# A nanobody against the baseplate hub distal subunit

The target, the baseplate hub distal subunit (possibly one domain of it): MKPRLNIIPAVKIINVNGKEIKIPKLGFRQMKLMKDMQGVDDCMVGLLDSIRPGLTAAEADMVILHLLAFNKRIQTVQLVGGVEIDIDKAYMCAVYDFDFDGKTIHFKAPAVTDRFVSKIDILEKQFDRDKTGFDFDFREAPAFVLDWADEIIATIALDTPVGTIYGGSSIVGTI

The starting binder, a nanobody: DVQLVESGGGLVQPGGSLRLSCAASESISSFPRVAWYRQGPGEQRELVAVINNQDNLIYADSVKGRFTISRDNAKNMVYLLMSNLRPEDTAVYYCNRRRNSPWGQGTQVTVSS

Here is the predicted structure of the unmutated complex.
């Protein structure tokens, strides 16, 4: 077996929803792009597509978190206010299936590019009629059904002794 | 409409032990997390322990070293083993799998002499 040469770029392999994703070291141009970005814009979408096309919003947040850590833009483990924060313990927390009245209501995971204007908009746009097998009238449903929207657009979470931090930007903003 | 059913509470003396159970009607291996919370008299509900889908564990500082969360996927059960109980552990204990899931009735734990 020949030894590998130094010129093979290092990668970090993570598993997201059973998908093997190779987190790259970023070159100078890509690091500059990542430094100049705030949130997920067209340039970040392009970088994510080059890593793996078709990521959901939740998968993208996991990939971004590991990109930042692997490229040393954030520390993997940090004490904040005496509480240990370890981003390797972040996990996907979105829910796309809900039981209602003995039946299961299915939703599609949002894509990175999906935009919504309300909780009803989330529910109606993400509703998976084909998988659910029947129509559902969200305007006539009990009020707690609107709370499902928060679970559908959730991405990643990090548990701490004082509570759970939701969202990739909130986790990064904490550290 | 999935619910988690809490059980195993009771009256116990200080320093005693108790195991709470959280029974699920469907497979817990697909849950993002299961957490135990408690609410004492006149208090807000507070986090006690979390086990997530990567088997990472988190405990509130007030229970760390005394309580152990675990799960048994084959039985669809999550447990909270409470040791060295103190009067301040007196509360209704709830388990919850999702951020906005309905709360169950909980199980009362009372620690008194």
């Amino acid at each position: 077996m020949k030894p590998r040469l130094n010129i093979i770029p290092a990668v970090k392999i993570i598993n997201v929803n059973g998908k093997e994703i190779k987190i790259p070291k970023l070159g100078f141009r890509q690091m500059k792009l990542m430094k100049d970005m705030q949130g997920v814009d067209d340039c970040m979408v392009g970088l994510l597509d080059s890593i793996r096309p078709g990521l959901t919003a939740a998968e993208a947040d996991m990939v971004i978190l590991h990109l930042l850590a692997f490229n040393k833009r954030i520390q993997t483990v940090q004490l904040v206010g005496g509480v240990e924060i370890d981003i390797d313990k972040a996990y996907m927390c979105a829910v796309y299936d809900f039981d209602f009245d003995g039946k299961t209501i299915h939703f599609k995971a949002p894509a990175v590019t999906d935009r919504f204007v309300s909780k009803i908009d989330i529910l109606e746009k993400q509703f998976d009629r084909d998988k659910t097998g029947f129509d559902f009238d969200f305007r006539e449903a009990p009020a707690f059904v609107l709370d499902w929207a928060d679970e559908i657009i959730a991405t990643i979470a990090l548990d701490t002794p004082v509570g759970t931090i939701y969202g990739g930007s909130s986790i990064v903003g904490t550290i | 409409d999935v619910q988690l059913v809490e059980s195993g509470g009771g009256l116990v003396q200080p320093g005693g032990s108790l195991r709470l159970s959280c029974a699920a009607s469907e497979s817990i291996s697909s849950f993002p997390r299961v957490a135990w919370y408690r609410q004492g008299p006149g208090e807000q509900r507070e986090l006690v322990a979390v086990i997530n889908n990567q088997d990472n564990l988190i405990y509130a500082d007030s229970v760390k070293g005394r309580f152990t969360i675990s799960r048994d996927n084959a039985k669809n059960m999550v447990y909270l083993l409470m040791s060295n109980l103190r009067p301040e552990d007196t509360a209704v204990y709830y388990c919850n799998r999702r951020r906005n899931s309905p709360w169950g009735q909980g199980t009362q734990v009372t620690v008194s002499s």

Numbering runs sequentially along each chain, not by an antibody scheme. The target site included the strand residues D97, D99, D159 and Y166, the helical residues D147, D150 and E151, and loops carrying Y91 to V95 and P161. It was thus an acidic surface with aromatic and other nonpolar patches. All structures and binding effects here are computed estimates that only experiments could confirm.

## The Y91 loop and the D159 strand

The first variant combined P32F, R99W and N100H and was predicted to bind much more weakly than the start. The binder's P32 had rested on target C93 and V95, its R99 on Y166, and its N100 had hydrogen-bonded to D150. Larger rings may have crowded these sites, but the variant could not be placed reliably enough to tell.

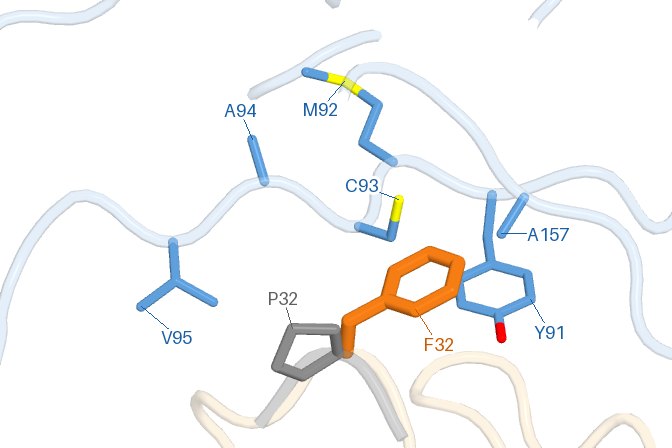
P32F overlaid on the earlier pose near target Y91, C93 and V95, with the old side chain gray, the new one orange and target residues blue. In every panel, a dashed line is a polar contact in that particular model; the description keeps to bonds found in a majority of the models.

V50Y with Q54M, both in CDR2, was expected to reduce affinity sharply. V50 had lain against target D159 and Q54 against Y91. No dependable binding geometry emerged, perhaps because tyrosine needed more room than valine.

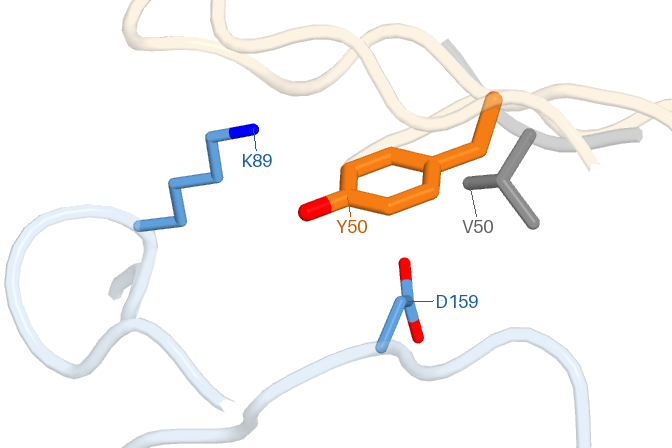
V50Y beside target K89 and D159.

R33L with I58V was predicted to bind far more tightly and became the working design. In CDR1, R33 had touched target Y91 and formed a salt bridge with D159, whereas leucine leaned on Y166. In CDR2, valine kept isoleucine's contacts with D159, T160 and P161. The binder's N52 gained a hydrogen bond to D159, and its framework L47 reached P161 and V162. Closer nonpolar packing may have offset the lost salt bridge, though neither change was tested alone.

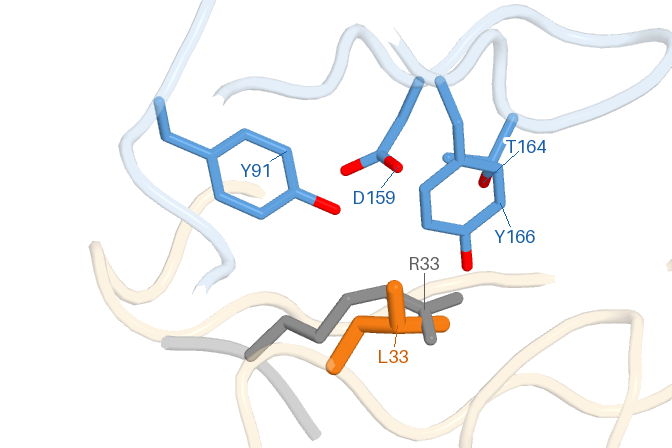
R33L among target Y91, D159, T164 and Y166.

## Y166, the acidic helix and the flanking contacts

R99E alone, in CDR3, made the binder much less likely to bind, by the model. Arginine had lain against target Y166, and the glutamate variant had no convincing pose. Reversing a charge near so many acids was plausibly costly in this particular binder.

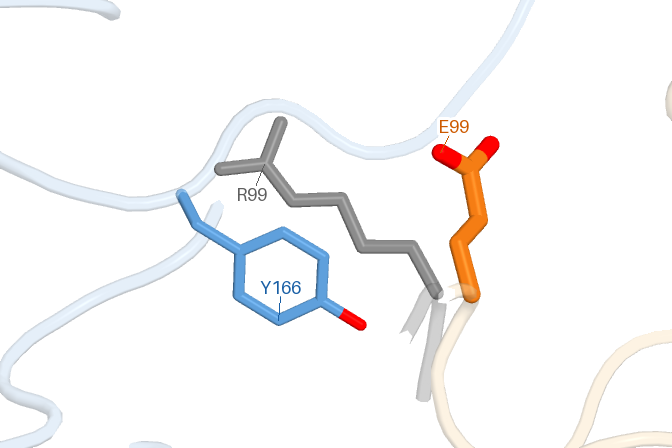
R99E overlaid on the earlier pose at target Y166.

Together, P32Y, V58W and R97V were predicted to impair binding severely. They put large rings where compact residues had met target C93, V95 and the D159 to P161 stretch, and removed R97's salt bridge to target E151. With the pose uncertain, either crowding or lost charge could have been responsible.

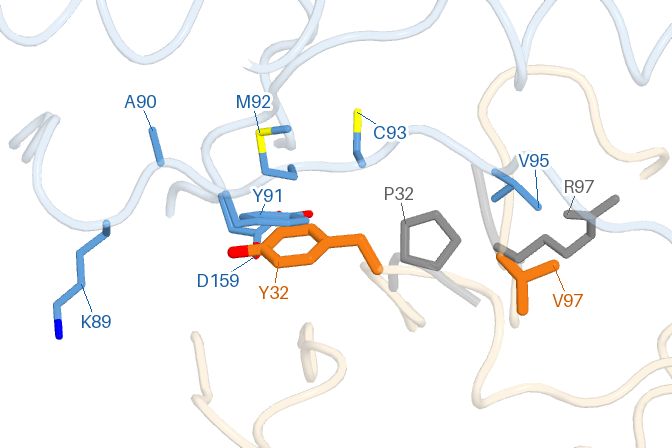
P32Y and R97V overlaid on the earlier pose, with target Y91, C93, V95 and D159.

The variant with N56L and Y59R was expected to be a much weaker binder. N56 had only grazed target K89, and Y59 had only brushed P161. Such slight contacts did not explain why the model could no longer settle on a complex.

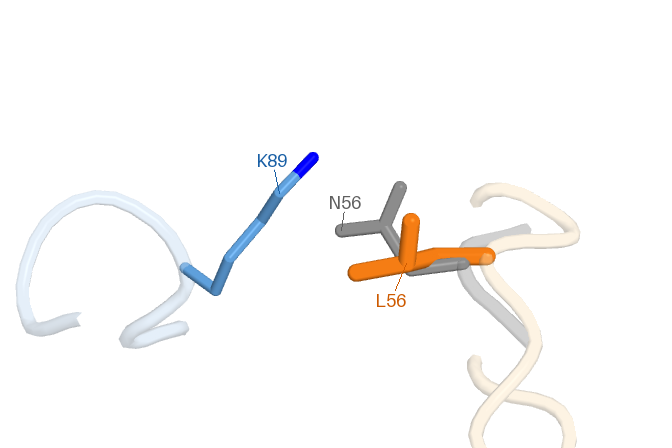
N56L overlaid on the earlier pose near target K89.

P32L, R97M and R98N were expected to lower affinity greatly, and left the pose unresolved. Both CDR3 arginines had by then formed salt bridges with target E151, which neutral residues cannot do. Leucine also gave up the rigid proline that had sat on target C93 and V95.

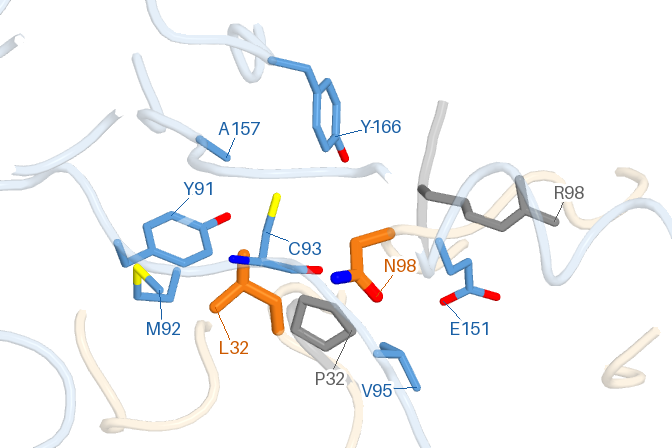
R98N and P32L overlaid on the earlier pose, with target C93, V95, E151 and Y166.

A variant carrying E26T, N53D and R99N was predicted to bind far more weakly, with no trustworthy placement. Threonine removed a like charge near target D99, which might have helped. However, N53 had hydrogen-bonded to the backbone of target M92, and aspartate cannot donate such a bond. R99's long side chain against Y166 was also gone.

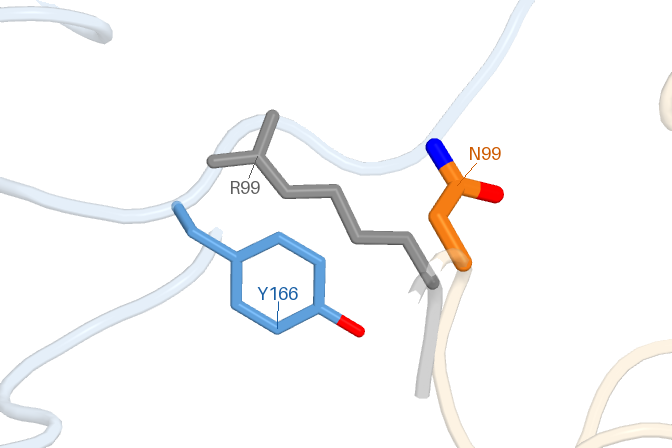
R99N overlaid on the earlier pose at target Y166.

With S30F, V58N and R98E, the binder was far less likely to bind, by the model, which found no reliable pose. S30 had only skimmed target V95, V58 had lain along D159 to P161, and R98 had paired with E151. Putting an acid in that arginine's place may have turned attraction into repulsion.

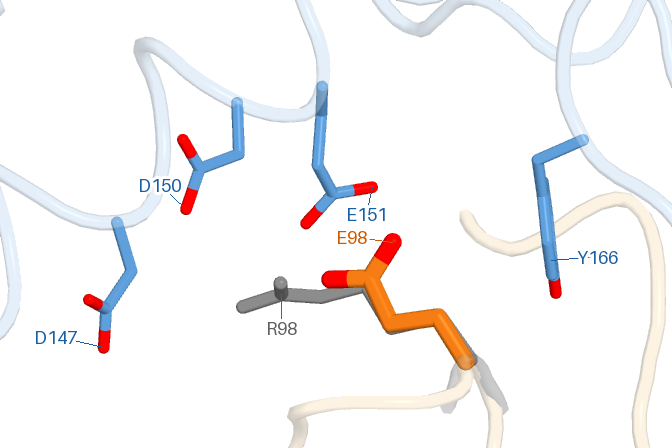
R98E overlaid on the earlier pose near target D147, D150, E151 and Y166.

## The D97 to D99 strand and the surrounding site

S30R alone was expected to enhance affinity and joined the working design. Where the CDR1 serine had hardly reached target V95, arginine lay along D97 and formed a salt bridge with D99. A long, positive side chain apparently suited this acidic strand.

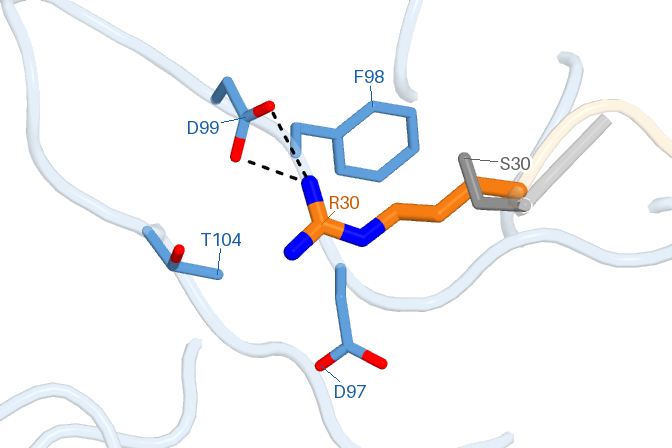
S30R beside target D97, F98, D99 and T104.

V50H plus V58R was predicted to impair binding heavily. Both valines had sat against target D159, and V58 also against T160 and P161. The variant's placement was uncertain, but these positions may have lacked room for larger residues, even a positive one beside an acid.

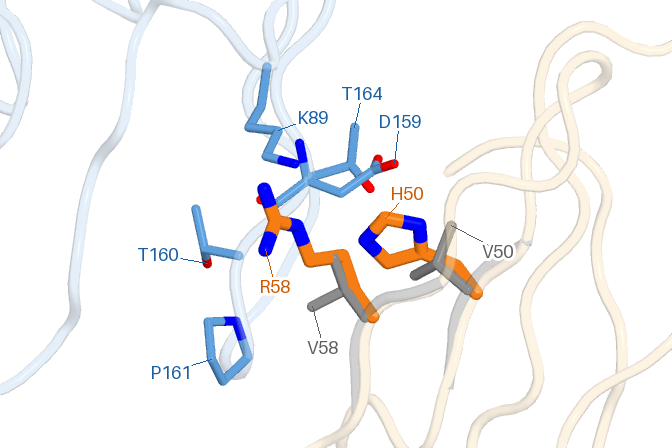
V58R and V50H overlaid on the earlier pose near target K89, D159, T160 and P161.

Y59L with R97N was expected to give a far weaker binder. Y59's faint touch on target P161 and R97's salt bridge to E151 disappeared, and neither replacement held a stable contact. The binder shifted, pulling its D1 off target F144 and its L47 off P161. The salt bridge may have helped fix its orientation.

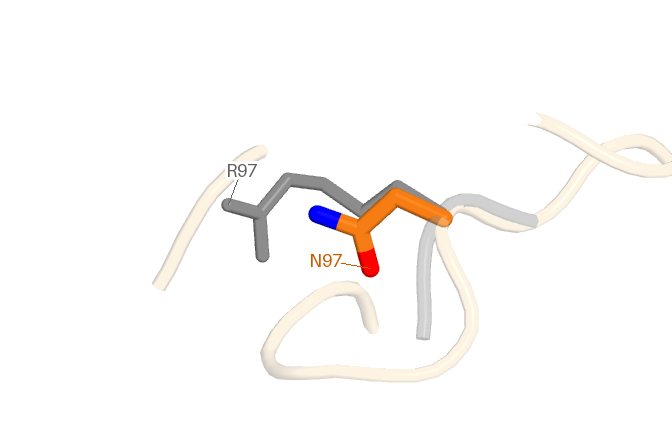
R97N with the old binder overlaid on the new pose, and no target residue near enough to draw.

The combination of R30Y, V50R and N56W was predicted to bind much more weakly. Tyrosine could not reproduce R30's salt bridge with target D99, and the other changes added bulk near target D159 and K89. No clear pose remained to separate these effects.

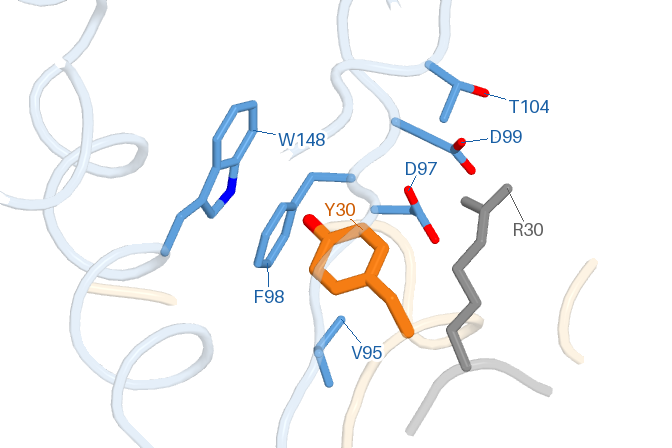
R30Y near target V95, D97, D99 and W148.

## CDR3 and position 33 around Y166

R98S and R99K together were expected to reduce affinity steeply, and gave no credible pose. In the working design, R98 had bridged to target D147 and E151, which serine could not do. Lysine kept the charge of R99 but lacked its flat guanidinium group, which may have suited target Y166.

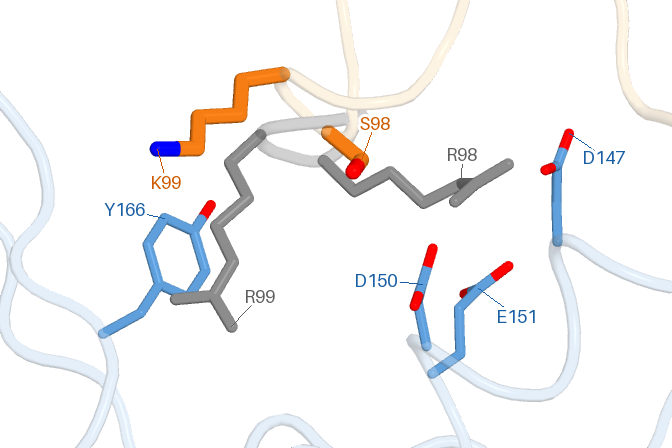
R98S and R99K overlaid on the earlier pose near target D147, E151 and Y166.

R30G, L33N and R98K left the binder much less likely to bind, by the model, and its position uncertain. Glycine removed the side chain paired with target D99, and asparagine replaced a nonpolar contact on Y166. Lysine preserved the charge near D147 and E151, but its own effect could not be judged.

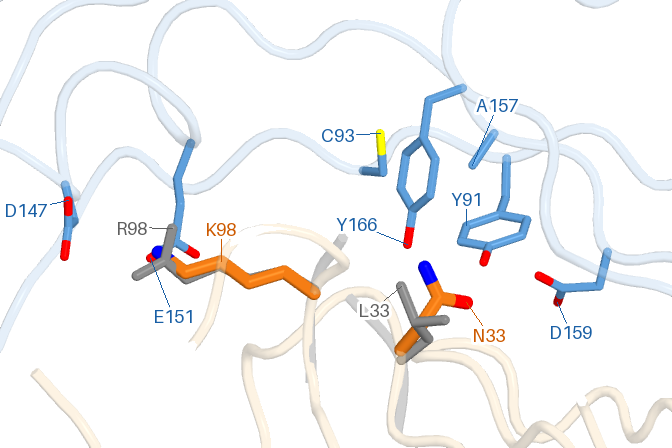
R98K and L33N overlaid on the earlier pose near target Y91, D147, E151 and Y166.

L33R, R99E and S101L were predicted to improve binding, and all entered the working design. Leucine 33 had touched only target Y166. The restored arginine lay against and hydrogen-bonded to Y91, T164 and Y166, and regained the D159 salt bridge. E99 added a hydrogen bond to Y166, and L101 covered target D147 and E151, where serine had made no lasting contact.

Elsewhere, the binder's R98 settled against Y166 and its N100 hydrogen-bonded to D150, while L47 left P161 and V162 and N52 lost its bond to D159. R99E alone had been predicted to impair binding, so its effect evidently depended on context. The added arginines at 30 and 33 may have balanced its charge.

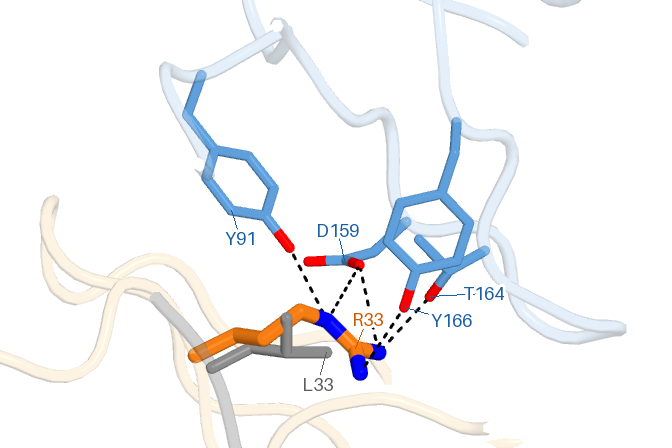
L33R among target Y91, D159, T164 and Y166.

E26A, R33L and P102V were predicted to make binding far weaker, with no secure pose. Alanine removed the acid against target D99, but leucine gave up R33's hydrogen bonds and salt bridge, and valine replaced a proline resting on target D147. Leucine 33 had earlier been part of a predicted gain, so it too may have depended on its neighbors.

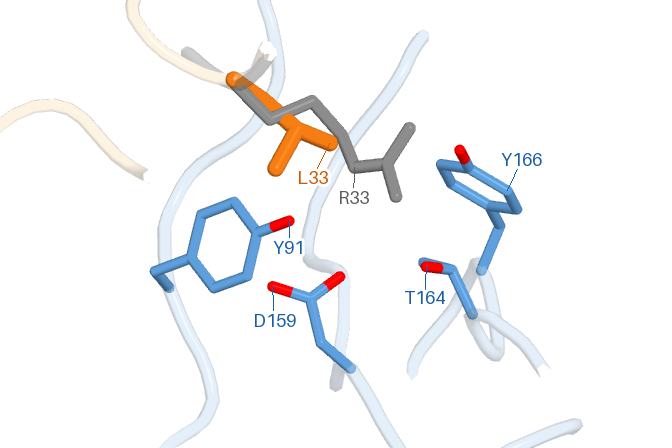
R33L overlaid on the earlier pose near target Y91, D159, T164 and Y166.

## The whole interface

The best design overall carried S30R, I58V, R99E and S101L. It was predicted to bind far more tightly than the start, with a confidently modelled interface.

Its sequence: DVQLVESGGGLVQPGGSLRLSCAASESISRFPRVAWYRQGPGEQRELVAVINNQDNLVYADSVKGRFTISRDNAKNMVYLLMSNLRPEDTAVYYCNRRENLPWGQGTQVTVSS

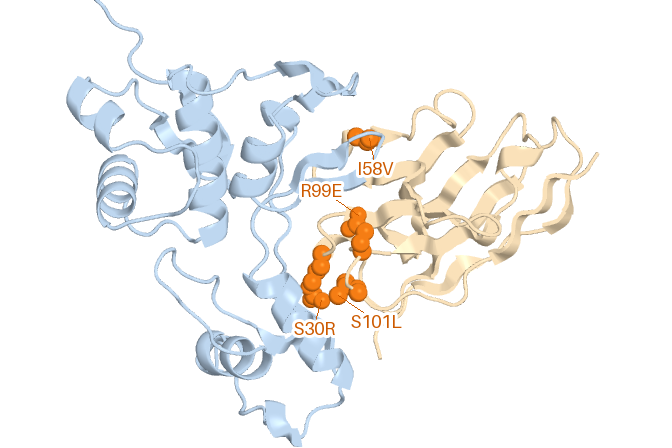
The final complex, with the target pale blue, the binder pale orange and the side chains that differ from the start as orange spheres.

The predictions favored arginines placed to reach the target's acids: binder R30 to D99, R97 to E151 and, in the final setting, R33 to D159. Only R30's benefit was shown by a single change. Around target Y166, they favored hydrogen bonds from binder R33 and E99, with R98 lying alongside. On the helix, they favored N100 bonding to D150 and nonpolar L101 and P102 against D147. Compact residues seemed to suit the tight spots, with binder P32 on C93 and V95, and V50 and V58 along the D159 to P161 stretch.

The predictions disfavored larger side chains at binder positions 32, 50 and 58, replacing R97 or R98, and introducing E99 on its own. Most of those changes came in groups, so these warnings are inferences about individual positions.